Met9 is the residue to watch on this target. It sits on a helix, beside Val10, Glu12 and Leu13, and offers a long, flexible, greasy side chain to whatever docks there. What should a small protein place against it, and against the strands that run alongside? The target is a GHKL domain-containing protein from Peptoclostridium, and the binder is a 67-residue minibinder. Binding effects here are predictions, made by scoring interfaces that a model generated; neither structures nor outcomes are measured.

Target sequence: MIKEKMNSMVKELSESGVVISFNGSFTQNIIEDIGEAIKKYIEKDMSGQEDNESVSYNVFSIYIEQSQNIKNYIQKKLECESNLEFFKAAFESIIVIGKEEGGYYVCSGNVLSNEDRNMLKDSIDHINSLDKSELKKLYKEKLRSENCDGSGAGLGLIEMARRSSSKLEYMFIERDEKYSFFTLKAVVS

Starting binder, the first baseline: MRRRRSSAERWAERLERILSPARELHPSGIGPDEDGNLIVPAEDGSVLFISADVDIADAADAIAYLL

Predicted complex (target, then binder):
Amino acid sequence: MIKEKMNSMVKELSESGVVISFNGSFTQNIIEDIGEAIKKYIEKDMSGQEDNESVSYNVFSIYIEQSQNIKNYIQKKLECESNLEFFKAAFESIIVIGKEEGGYYVCSGNVLSNEDRNMLKDSIDHINSLDKSELKKLYKEKLRSENCDGSGAGLGLIEMARRSSSKLEYMFIERDEKYSFFTLKAVVS
Amino acid sequence: MRRRRSSAERWAERLERILSPARELHPSGIGPDEDGNLIVPAEDGSVLFISADVDIADAADAIAYLL
């Protein structure tokens, strides 16, 4: 029973090229400790390649941004909602770092309130419409616009897009009238 | 006429398949499997997976934090 569940999980992770996966409670400590493991893995995996430090830093940076987004979103929602159902869903937060054809990926998933869905979709679609020069300009503009009410949440998405080799991939899987499961994948090659 | 699922749809399904068995794990005599892969379930229900391709010493702080 327990061994069958572990074998099933390992099989899915292995078939997807996963190197490190974490799900559950995203604390600053675990985010940082996993981040160091990711950097060291990539630097060893790409040992002797000219761009290994750049790739390692880009994957690390994307991992940090996705993990911080999960941590901050879930913490904010738990403070604002006294909903046992959402509390249970918060432990479905997951981040996966792995290898696929010629590069690395970082893929995350977390439960999202449906009321937050359109703003997030529009932000990602806008960022995906920009080239690297435009992303750099947008990043600088966001830094200057000051944090009047914390509405600068898009800085992390812009940074992820700047460091990614391709457009950000995302999906919403509707769970019910209140919640969806949001996934985000970034690739570095 | 075949319709392929998008990459994003496939990844959403994969994440759900990983999460399902992870919910039922708990801390117990956990060590590397035959292939060297490691699953670390924490008491709070969090789960860390480390591939055999990772030097376990490089992940030691993450593992210790959960244990």

In the starting model, binder helix 1 crosses the target's Met9 helix and nearby strands. Binder strand 3 pairs with the target strand holding Val19, Ser21 and Asn23, and helix 2 lies near Asp33 and Lys44. Each design below carries several mutations on the current baseline, so its outcome belongs to the group.

## Design 1: a loop and helix 2

Problem: This design puts tyrosine in place of His26, proline in place of Ala59 and asparagine in place of Tyr65. In the loop, His26 packs on target Ile2. On helix 2, Ala59 only grazes Ala37, while Tyr65 hydrogen-bonds to Thr27 and rests on Asn29 and Ile30. Can helix 2 accept these changes?

Solution: The design is predicted to diminish binding greatly, and the baseline stays. The model finds no reliable placement for the new side chains. One likely reason is proline, which tends to disrupt a helix.

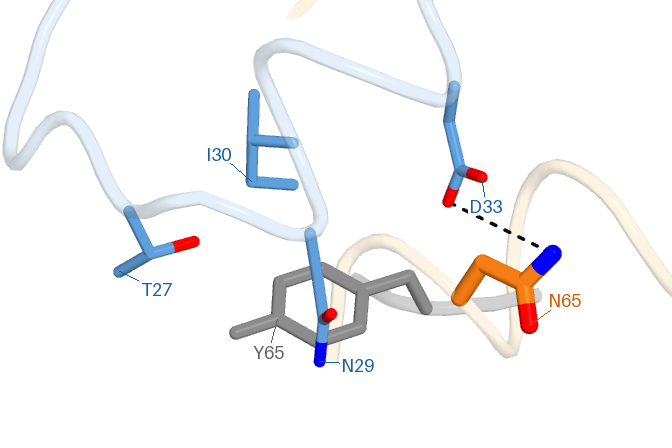
Asparagine in place of Tyr65, near target Thr27, Asn29, Ile30 and Asp33; the old side chain is gray, the new one orange and the target's residues blue. The close-ups each come from a single predicted structure, whose polar contacts are dashed; the text follows the consensus of the predictions, so the two can differ.

## Design 2: both helices

Problem: Now lysine in place of Trp11, isoleucine in place of Asp53, phenylalanine in place of Asp61 and arginine in place of Ala62. Trp11, on helix 1, covers target Ser16, Tyr105, Cys107 and Lys185. Loop residue Asp53 brushes Tyr41. On helix 2, Asp61 sits uncomfortably near Asp33, a like charge, and Ala62 also packs there. Does relieving that clash pay?

Solution: The calculation strongly disfavors the design, so the baseline is unchanged. No trustworthy pose emerges. Lys11 would bring a positive charge toward Lys185 where a broad aromatic ring had been, which may contribute.

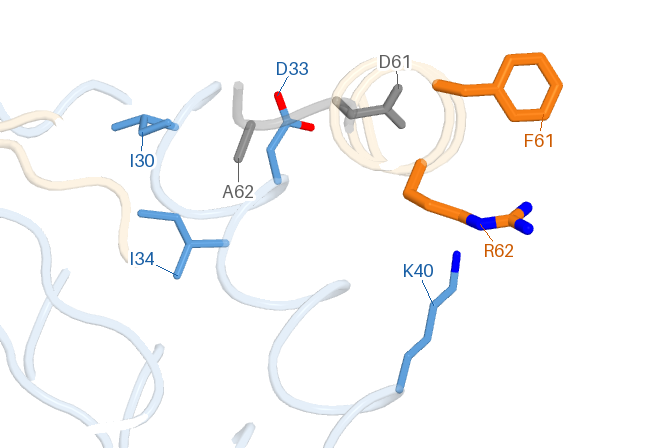
Arginine in place of Ala62 and phenylalanine in place of Asp61, laid onto the baseline's pose near target Ile30, Asp33, Ile34 and Lys40.

## Design 3: a smaller ring

Problem: What if position 11 stays aromatic but shrinks? This design has phenylalanine in place of Trp11, aspartate in place of Glu24 and histidine in place of Asp44. Glu24, on helix 1, forms a salt bridge with target Lys5; Asp44, in a loop, packs on Phe91.

Solution: Binding is again predicted to diminish greatly, and the baseline holds. Phe11 keeps Tyr105 and Cys107 but loses Ser16 and Lys185. Asp24 and His44 keep their partners, while Leu15 and Glu16 leave Phe181. The smaller ring probably fills the site less well, though the mutations are not separated.

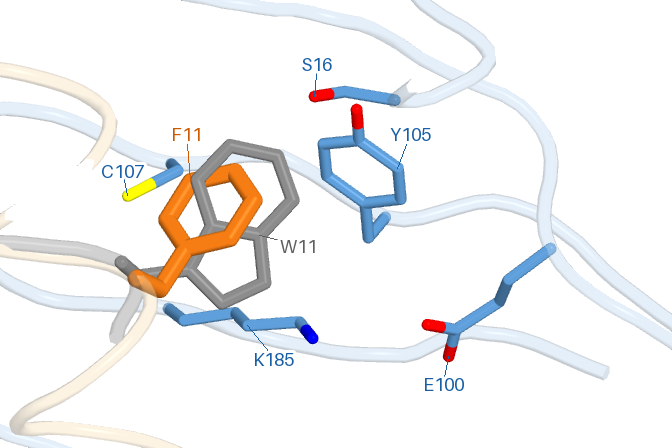
Phenylalanine in place of Trp11, near target Ser16, Tyr105, Cys107 and Lys185.

## Design 4: shorter acids and a proline

Problem: Helix 1 receives proline in place of Ala12, aspartate in place of Glu16 and aspartate in place of Glu24. Ala12 packs on target Met171 and Ile173. Glu16 pairs with Arg175 and touches Phe181, and Glu24 pairs with Lys5. How much do these contacts matter?

Solution: Predicted binding is essentially level, and the baseline is kept. Pro12 moves to Thr183, while both aspartates lose steady contact with the target. Ser7 also loses its hydrogen bond to Glu169. So many losses would suggest a penalty, and the contacts do not explain its absence.

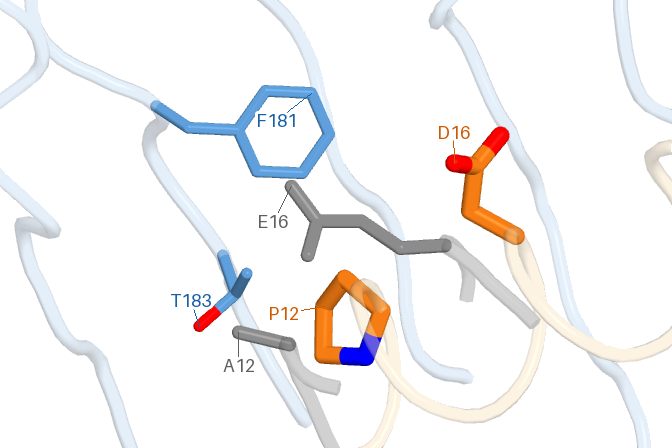
Proline in place of Ala12 and aspartate in place of Glu16, with the old binder laid onto the new pose, near target Phe181 and Thr183.

## Design 5: trading a charge for a ring

Problem: Consider tyrosine in place of Glu16, isoleucine in place of Leu25 and leucine in place of Ile50. Glu16 has its salt bridge with target Arg175, Leu25 packs on Met6, and Ile50, on strand 3, only skims Val19. Can an aromatic ring replace the acid?

Solution: The calculation neither favors nor disfavors the design, and the baseline remains. Tyr16 keeps Phe181 and adds Ile173 but gives up the salt bridge. Ile25 stays on Met6, and Leu50 reaches Ile20. Greasy contact may roughly repay the lost charge pair.

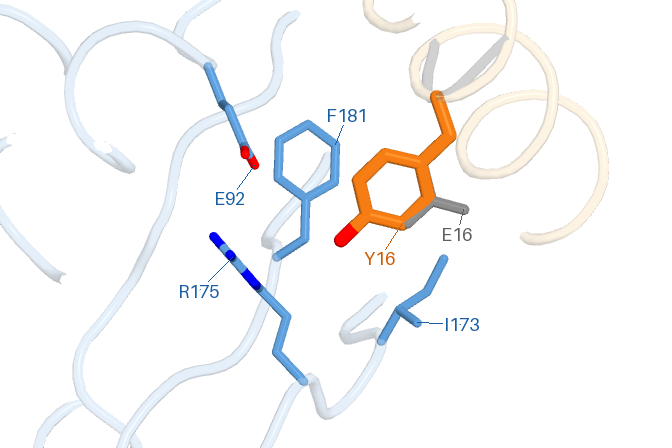
Tyrosine in place of Glu16, near target Glu92, Ile173, Arg175 and Phe181.

## Design 6: along strand 3

Problem: The mutations are alanine in place of Pro21, threonine in place of Val47, tyrosine in place of Phe49 and phenylalanine in place of Ser51. Pro21 packs on target Lys5 and Met9, and Val47 on Met9. Phe49 fills a patch of Val10, Leu13, Val18 and Ser21. Ser51 packs on Val19. Residues 47, 49 and 51 also make backbone hydrogen bonds to the target strand. Is there room for more bulk?

Solution: Binding is predicted to diminish, and the baseline stands. The backbone bonds survive, but Phe51 now covers Val10, Leu13 and Val18, while Tyr49 is left with Met9 and Ser21. Two large rings perhaps compete for one patch. Ala21 loses Lys5, and Thr47 loses Met9.

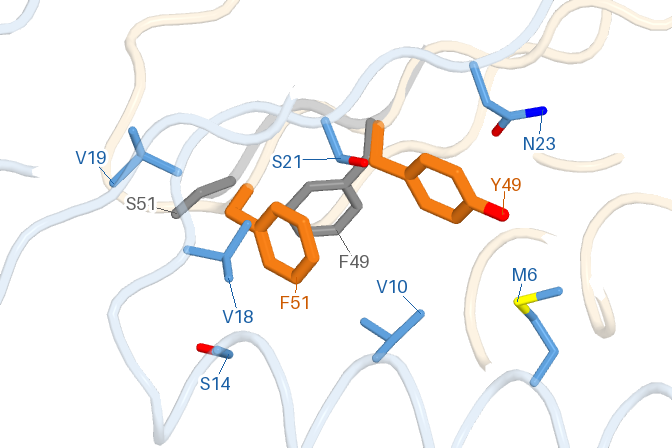
Tyrosine in place of Phe49 and phenylalanine in place of Ser51, near target Val10, Val18, Val19 and Ser21.

## Design 7: a lysine on helix 1

Problem: Leu19, on helix 1, packs on target Asn23, Glu92, Ile94 and Phe181. What follows from lysine in its place, with lysine in place of Asp33 and leucine in place of Asp44? Asp33 of the binder, on strand 1, grazes Val10, and Asp44 packs on Phe91.

Solution: The design is strongly disfavored by the calculation and is not carried forward. The new side chains have no dependable pose. Plausibly, a charged lysine is a poor substitute for leucine beside Ile94 and Phe181.

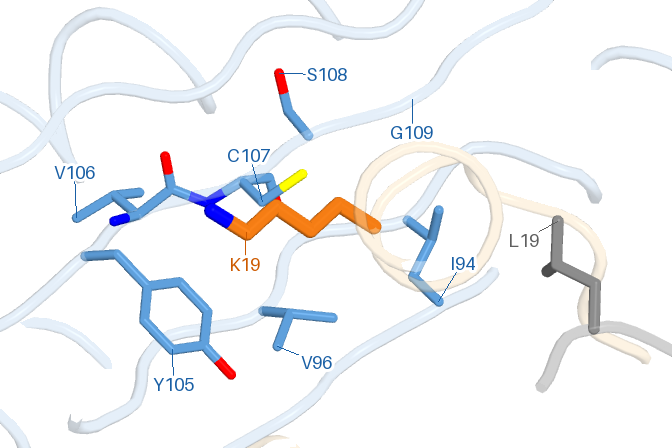
Lysine in place of Leu19, laid onto the baseline's pose near target Ile94, Val96, Tyr105 and Cys107.

## Design 8: around Met9

Problem: Histidine in place of Ile18, valine in place of Ile39 and isoleucine in place of Ser46 all fall near the Met9 helix. Ile18 packs on target Met9, Glu12, Leu13 and Ile94; Ile39, on strand 2, packs on Met6, Met9 and Val10. Ser46, on strand 3, packs on Phe22 and hydrogen-bonds to the backbone of Ser25. Would more grease at 46 help?

Solution: A large drop in binding is predicted, leaving the baseline in place. His18 loses Ile94, and Val39 keeps only Val10. Ile46 turns to Met6, Met9 and Val10, abandoning Phe22 and Ser25. Isoleucine's side chain cannot make serine's hydrogen bond, a likely part of the cost.

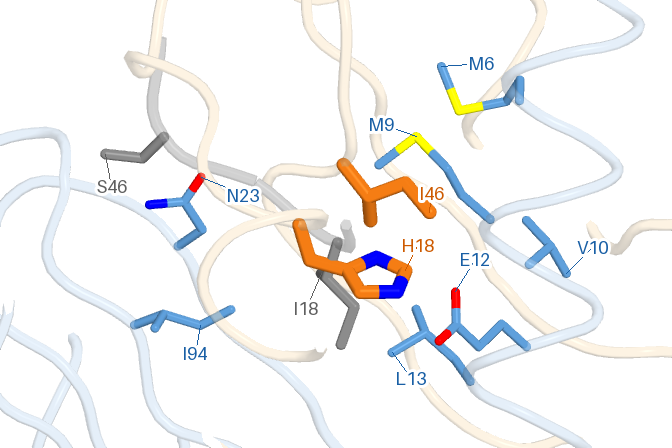
Histidine in place of Ile18 and isoleucine in place of Ser46, near target Met6, Met9, Val10 and Ile94.

## Design 9: greasier helix 1

Problem: Here are lysine in place of Arg14, isoleucine in place of Glu16, phenylalanine in place of Leu19 and leucine in place of Ile50. Arg14 skims target Glu12 and Ser16; the other three have the contacts already described. Can a ring do leucine's job at 19?

Solution: Predicted binding hardly moves, so the baseline stays. Lys14 hydrogen-bonds to Ser16, Ile16 packs on Ile173 and Phe181, and Leu50 reaches Ile20. Phe19 gains Met9, Leu13, Ser21 and Val96 but leaves Glu92 and Phe181. Gains and losses may simply offset.

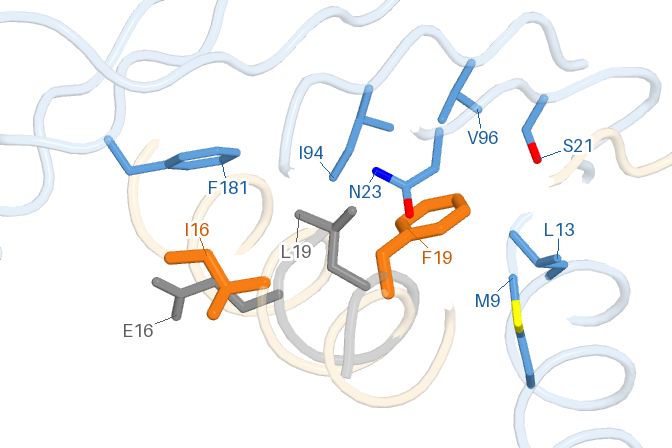
Phenylalanine in place of Leu19 and isoleucine in place of Glu16, near target Met9, Leu13, Ile94 and Phe181.

## Design 10: lysine at 19 in new company

Problem: Lysine in place of Leu19 returns, with lysine in place of Glu24 and phenylalanine in place of Gly45. Glu24 pairs with target Lys5, and Gly45, on strand 3, lightly touches Asn23 and Phe91. Could Lys19 find an acid to pair with?

Solution: It does, with Glu92, yet binding is predicted to diminish greatly, and the baseline persists. Lys19 loses Asn23, Ile94 and Phe181 and comes near Arg175, a like charge. Lys24 and Phe45 make only faint contact. One salt bridge seems not to repay the greasy packing.

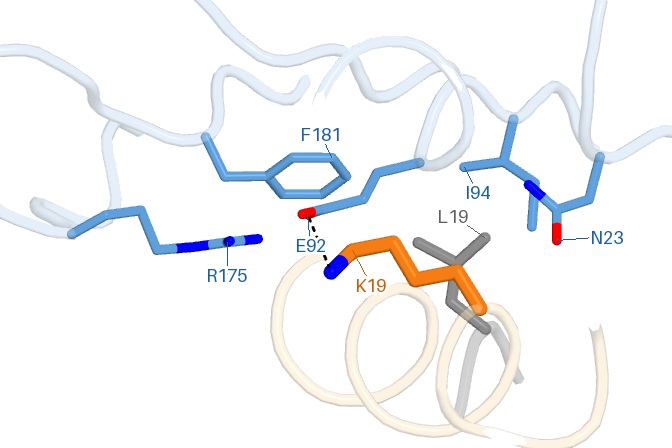
Lysine in place of Leu19, near target Glu92, Ile94, Arg175 and Phe181.

## Design 11: polar strands

Problem: Strands 2 and 3 and the next loop take tyrosine in place of Asn37, threonine in place of Leu48, histidine in place of Phe49 and arginine in place of Ser51. Asn37 packs on target Val10, Leu48 on Phe22 and Ile34, and Phe49 and Ser51 as before. Will this surface take polarity?

Solution: The calculation strongly disfavors the design, and the baseline is retained. No side chain settles credibly. More polar groups at 48 and 49 probably suit the greasy surface poorly.

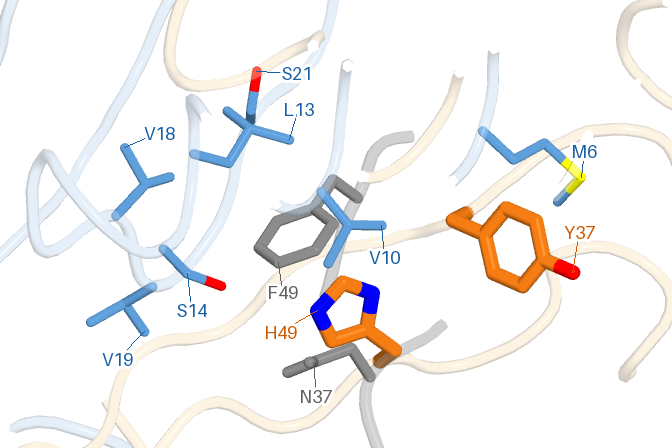
Histidine in place of Phe49 and tyrosine in place of Asn37, laid onto the baseline's pose near target Val10, Leu13, Val18 and Ser21.

## Design 12: both ends of the site

Problem: Methionine in place of Ala8 lengthens a helix 1 side chain that merely grazes target Glu169, Tyr170, Met171 and Thr183. On helix 2, proline in place of Asp61 removes the charge near Asp33, and arginine in place of Tyr65 gives up the hydrogen bond to Thr27. Is that a good exchange?

Solution: The design is predicted to boost binding and becomes the baseline. Met8 packs firmly on those four residues and Lys185. Pro61 still packs on Asp33, and Arg65 keeps Asn29 and Ile30 while forming a salt bridge with Asp33. Swapping repulsion for attraction at Asp33 fits the gain, though Met8 may contribute too.

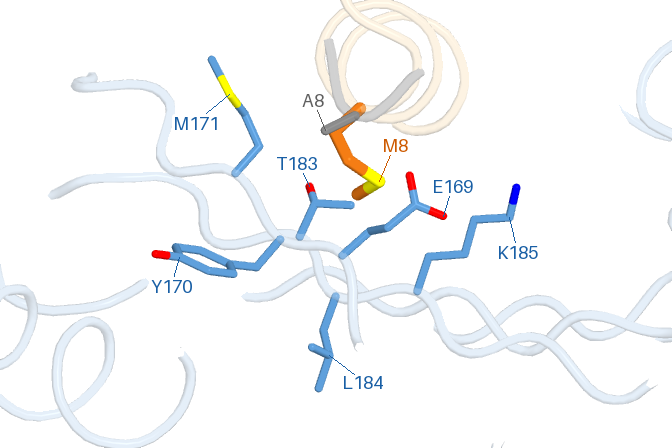
Methionine in place of Ala8, near target Glu169, Tyr170, Met171, Thr183 and Lys185.

## Design 13: bigger still at 8

Problem: If methionine fits at 8, does tryptophan? This design has tryptophan in place of Met8, asparagine in place of Ser7, tyrosine in place of Leu19 and valine in place of Asp33. Ser7 now just brushes target Glu169 and Lys185; binder Asp33 still skims Val10.

Solution: Binding is predicted to diminish, and the baseline stays. Trp8 reaches Cys107 but loses Met171 and Thr183, while Trp11 gives up Cys107 and Lys185. The larger ring may crowd its neighbor. Tyr19 hydrogen-bonds to Ser21 but leaves Phe181, Val33 packs on Val10, and Asn7 touches nothing steadily.

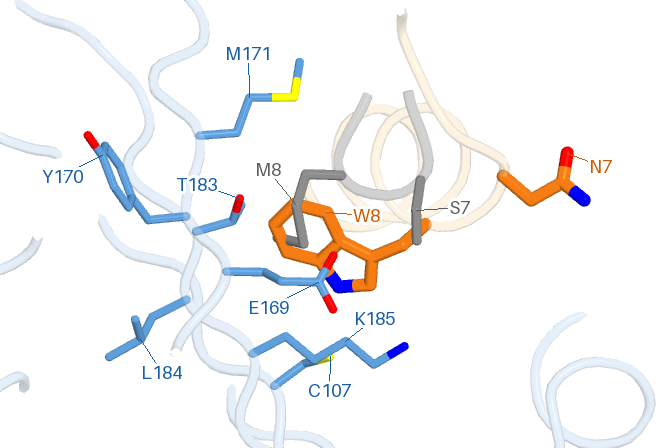
Tryptophan in place of Met8 and asparagine in place of Ser7, near target Cys107, Glu169, Met171 and Lys185.

## Design 14: arginines on two helices

Problem: Try arginine in place of Glu16, leucine in place of Phe49 and arginine in place of Ala62. Glu16 pairs with target Arg175; Phe49 packs on Val10, Leu13, Val18, Val19 and Ser21; Ala62 packs on Asp33 and Ile34. Must position 49 be aromatic?

Solution: A severe loss is predicted, and the baseline is untouched. The model gives no convincing pose, so the question about 49 stays open. Arg16 would face Arg175 with a like charge, one plausible problem.

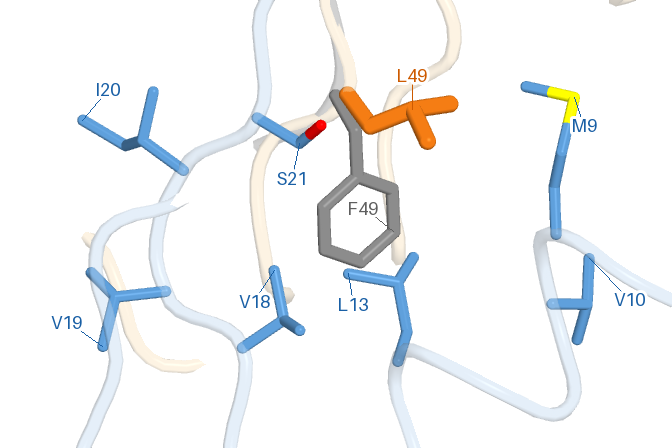
Leucine in place of Phe49, near target Val10, Leu13, Val18, Val19 and Ser21.

## Design 15: 16, 21 and 49 together

Problem: Leucine in place of Glu16 forgoes the salt bridge with target Arg175. Arginine in place of Pro21 alters a residue packed on Lys5 and Met9, and tyrosine in place of Phe49 retests a ring seen earlier. What does this mixture do?

Solution: The calculation favors it, and it becomes the baseline. Leu16 packs on Phe181. Arg21 keeps Met9, hydrogen-bonds to Ser8 and forms a salt bridge with Glu12. Tyr49 keeps every contact of Phe49, including the backbone bond to Ser21. Arg21's opposite charge to Glu12 probably helps, but the shares cannot be divided.

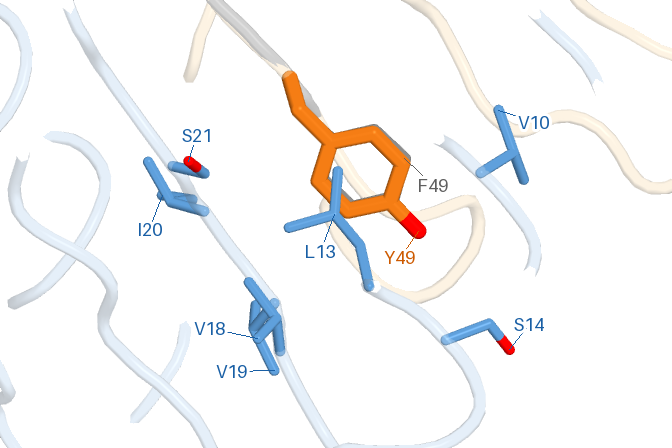
Tyrosine in place of Phe49, near target Val10, Leu13, Val18, Val19 and Ser21.

## Design 16: away from the contacts

Problem: Can residues that hardly touch the target matter? The mutations are phenylalanine in place of Arg5, glutamate in place of Arg23, valine in place of Pro32 and valine in place of Leu38. Only Arg23 comes close, grazing target Glu92.

Solution: The design is predicted to boost binding and becomes the baseline. Yet none of the new residues makes steady contact, and Glu24 even loses its salt bridge with Lys5. The contacts leave this gain unexplained.

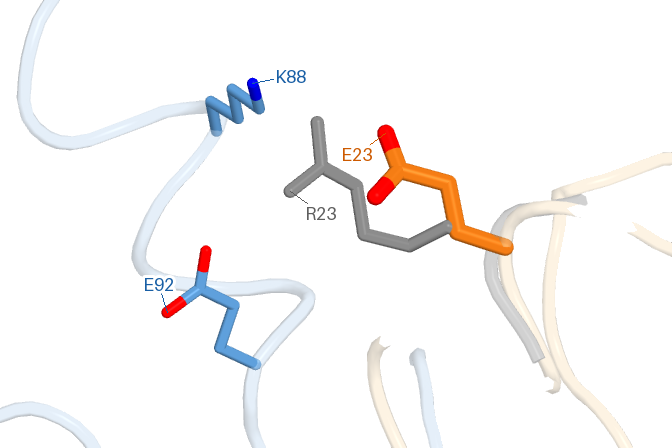
Glutamate in place of Arg23, near target Lys88 and Glu92.

## Design 17: an acid at 49

Problem: Glutamine in place of Arg21, threonine in place of Val47 and aspartate in place of Tyr49 test the new contacts. Arg21 holds target Ser8, Met9 and Glu12; Val47 packs on Met9; Tyr49 now also reaches Ile20. Which features are dispensable?

Solution: Not all three at once: binding is predicted to diminish greatly, and the baseline remains. No reliable pose appears. A negative charge at 49, among Val10, Leu13 and Val18, is a likely culprit.

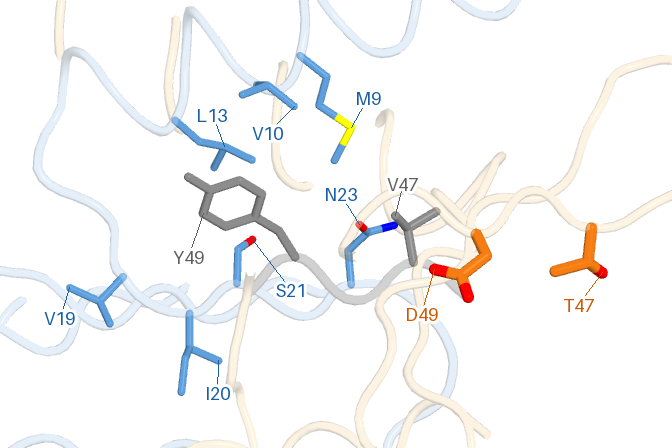
Aspartate in place of Tyr49 and threonine in place of Val47, laid onto the baseline's pose near target Met9, Val10, Leu13 and Ser21.

## Design 18: small adjustments

Problem: Lastly, alanine in place of Ser20, arginine in place of Gly31 and valine in place of Leu66. Ser20 has no steady contact, Gly31 skims target Met6, and Leu66, near the end of helix 2, packs on Phe22 and Ile30. Does trimming Leu66 cost anything?

Solution: No clear change is predicted, so the baseline stays. Arg31 packs on Met6, while Val66 keeps Phe22 and loses Ile30, as its smaller size would suggest. The two effects may cancel.

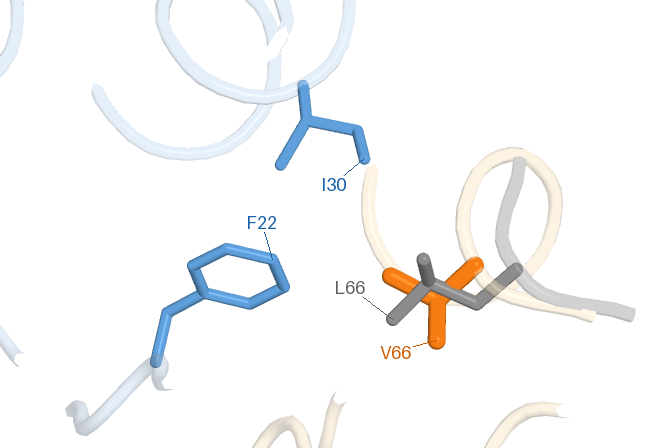
Valine in place of Leu66, near target Phe22 and Ile30.

## What this target wants

The best design overall is design 16, with a predicted improvement over the start that is large.

Final binder: MRRRFSSMERWAERLLRILSRAEELHPSGIGVDEDGNVIVPAEDGSVLYISADVDIADAAPAIARLL

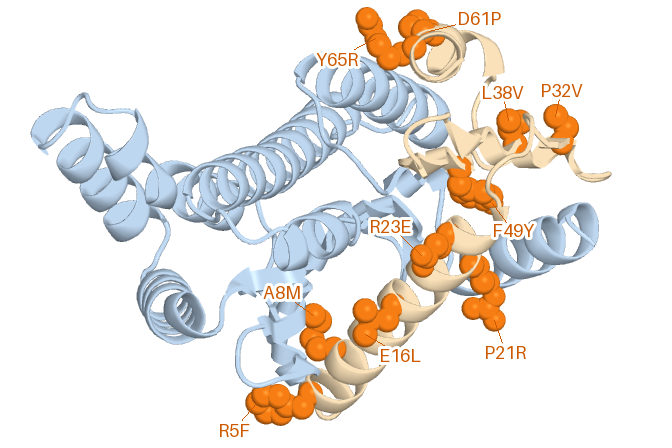
The whole final complex, target pale blue and binder pale orange, with the side chains that differ from the start as orange spheres.

The predictions favor a greasy core with charges matched around it. At 49, a large aromatic ring suits the patch of Val10, Leu13 and Val18: phenylalanine and tyrosine both serve in favored baselines, while designs with histidine, leucine or aspartate fare far worse. Backbone pairing from 47, 49 and 51 to the target strand runs alongside. Tryptophan at 11 looks worth keeping, and so does leucine at 19, where lysine appears in two heavily disfavored designs and phenylalanine in a neutral one. Serine at 46 offers a hydrogen bond that isoleucine cannot.

At 8, methionine appears to fit better than tryptophan. Position 16 tolerates several side chains, with leucine in a favored design and arginine in a strongly disfavored one. At the edges, arginine at 21 can meet Glu12 and arginine at 65 can meet Asp33, while Asp55 and Asp58, never varied, pair with Lys44. What to avoid, on these predictions, is charge buried in the greasy patches, like charges face to face, and extra bulk where a ring already fits. Because mutations came in groups, these are leanings, not proofs.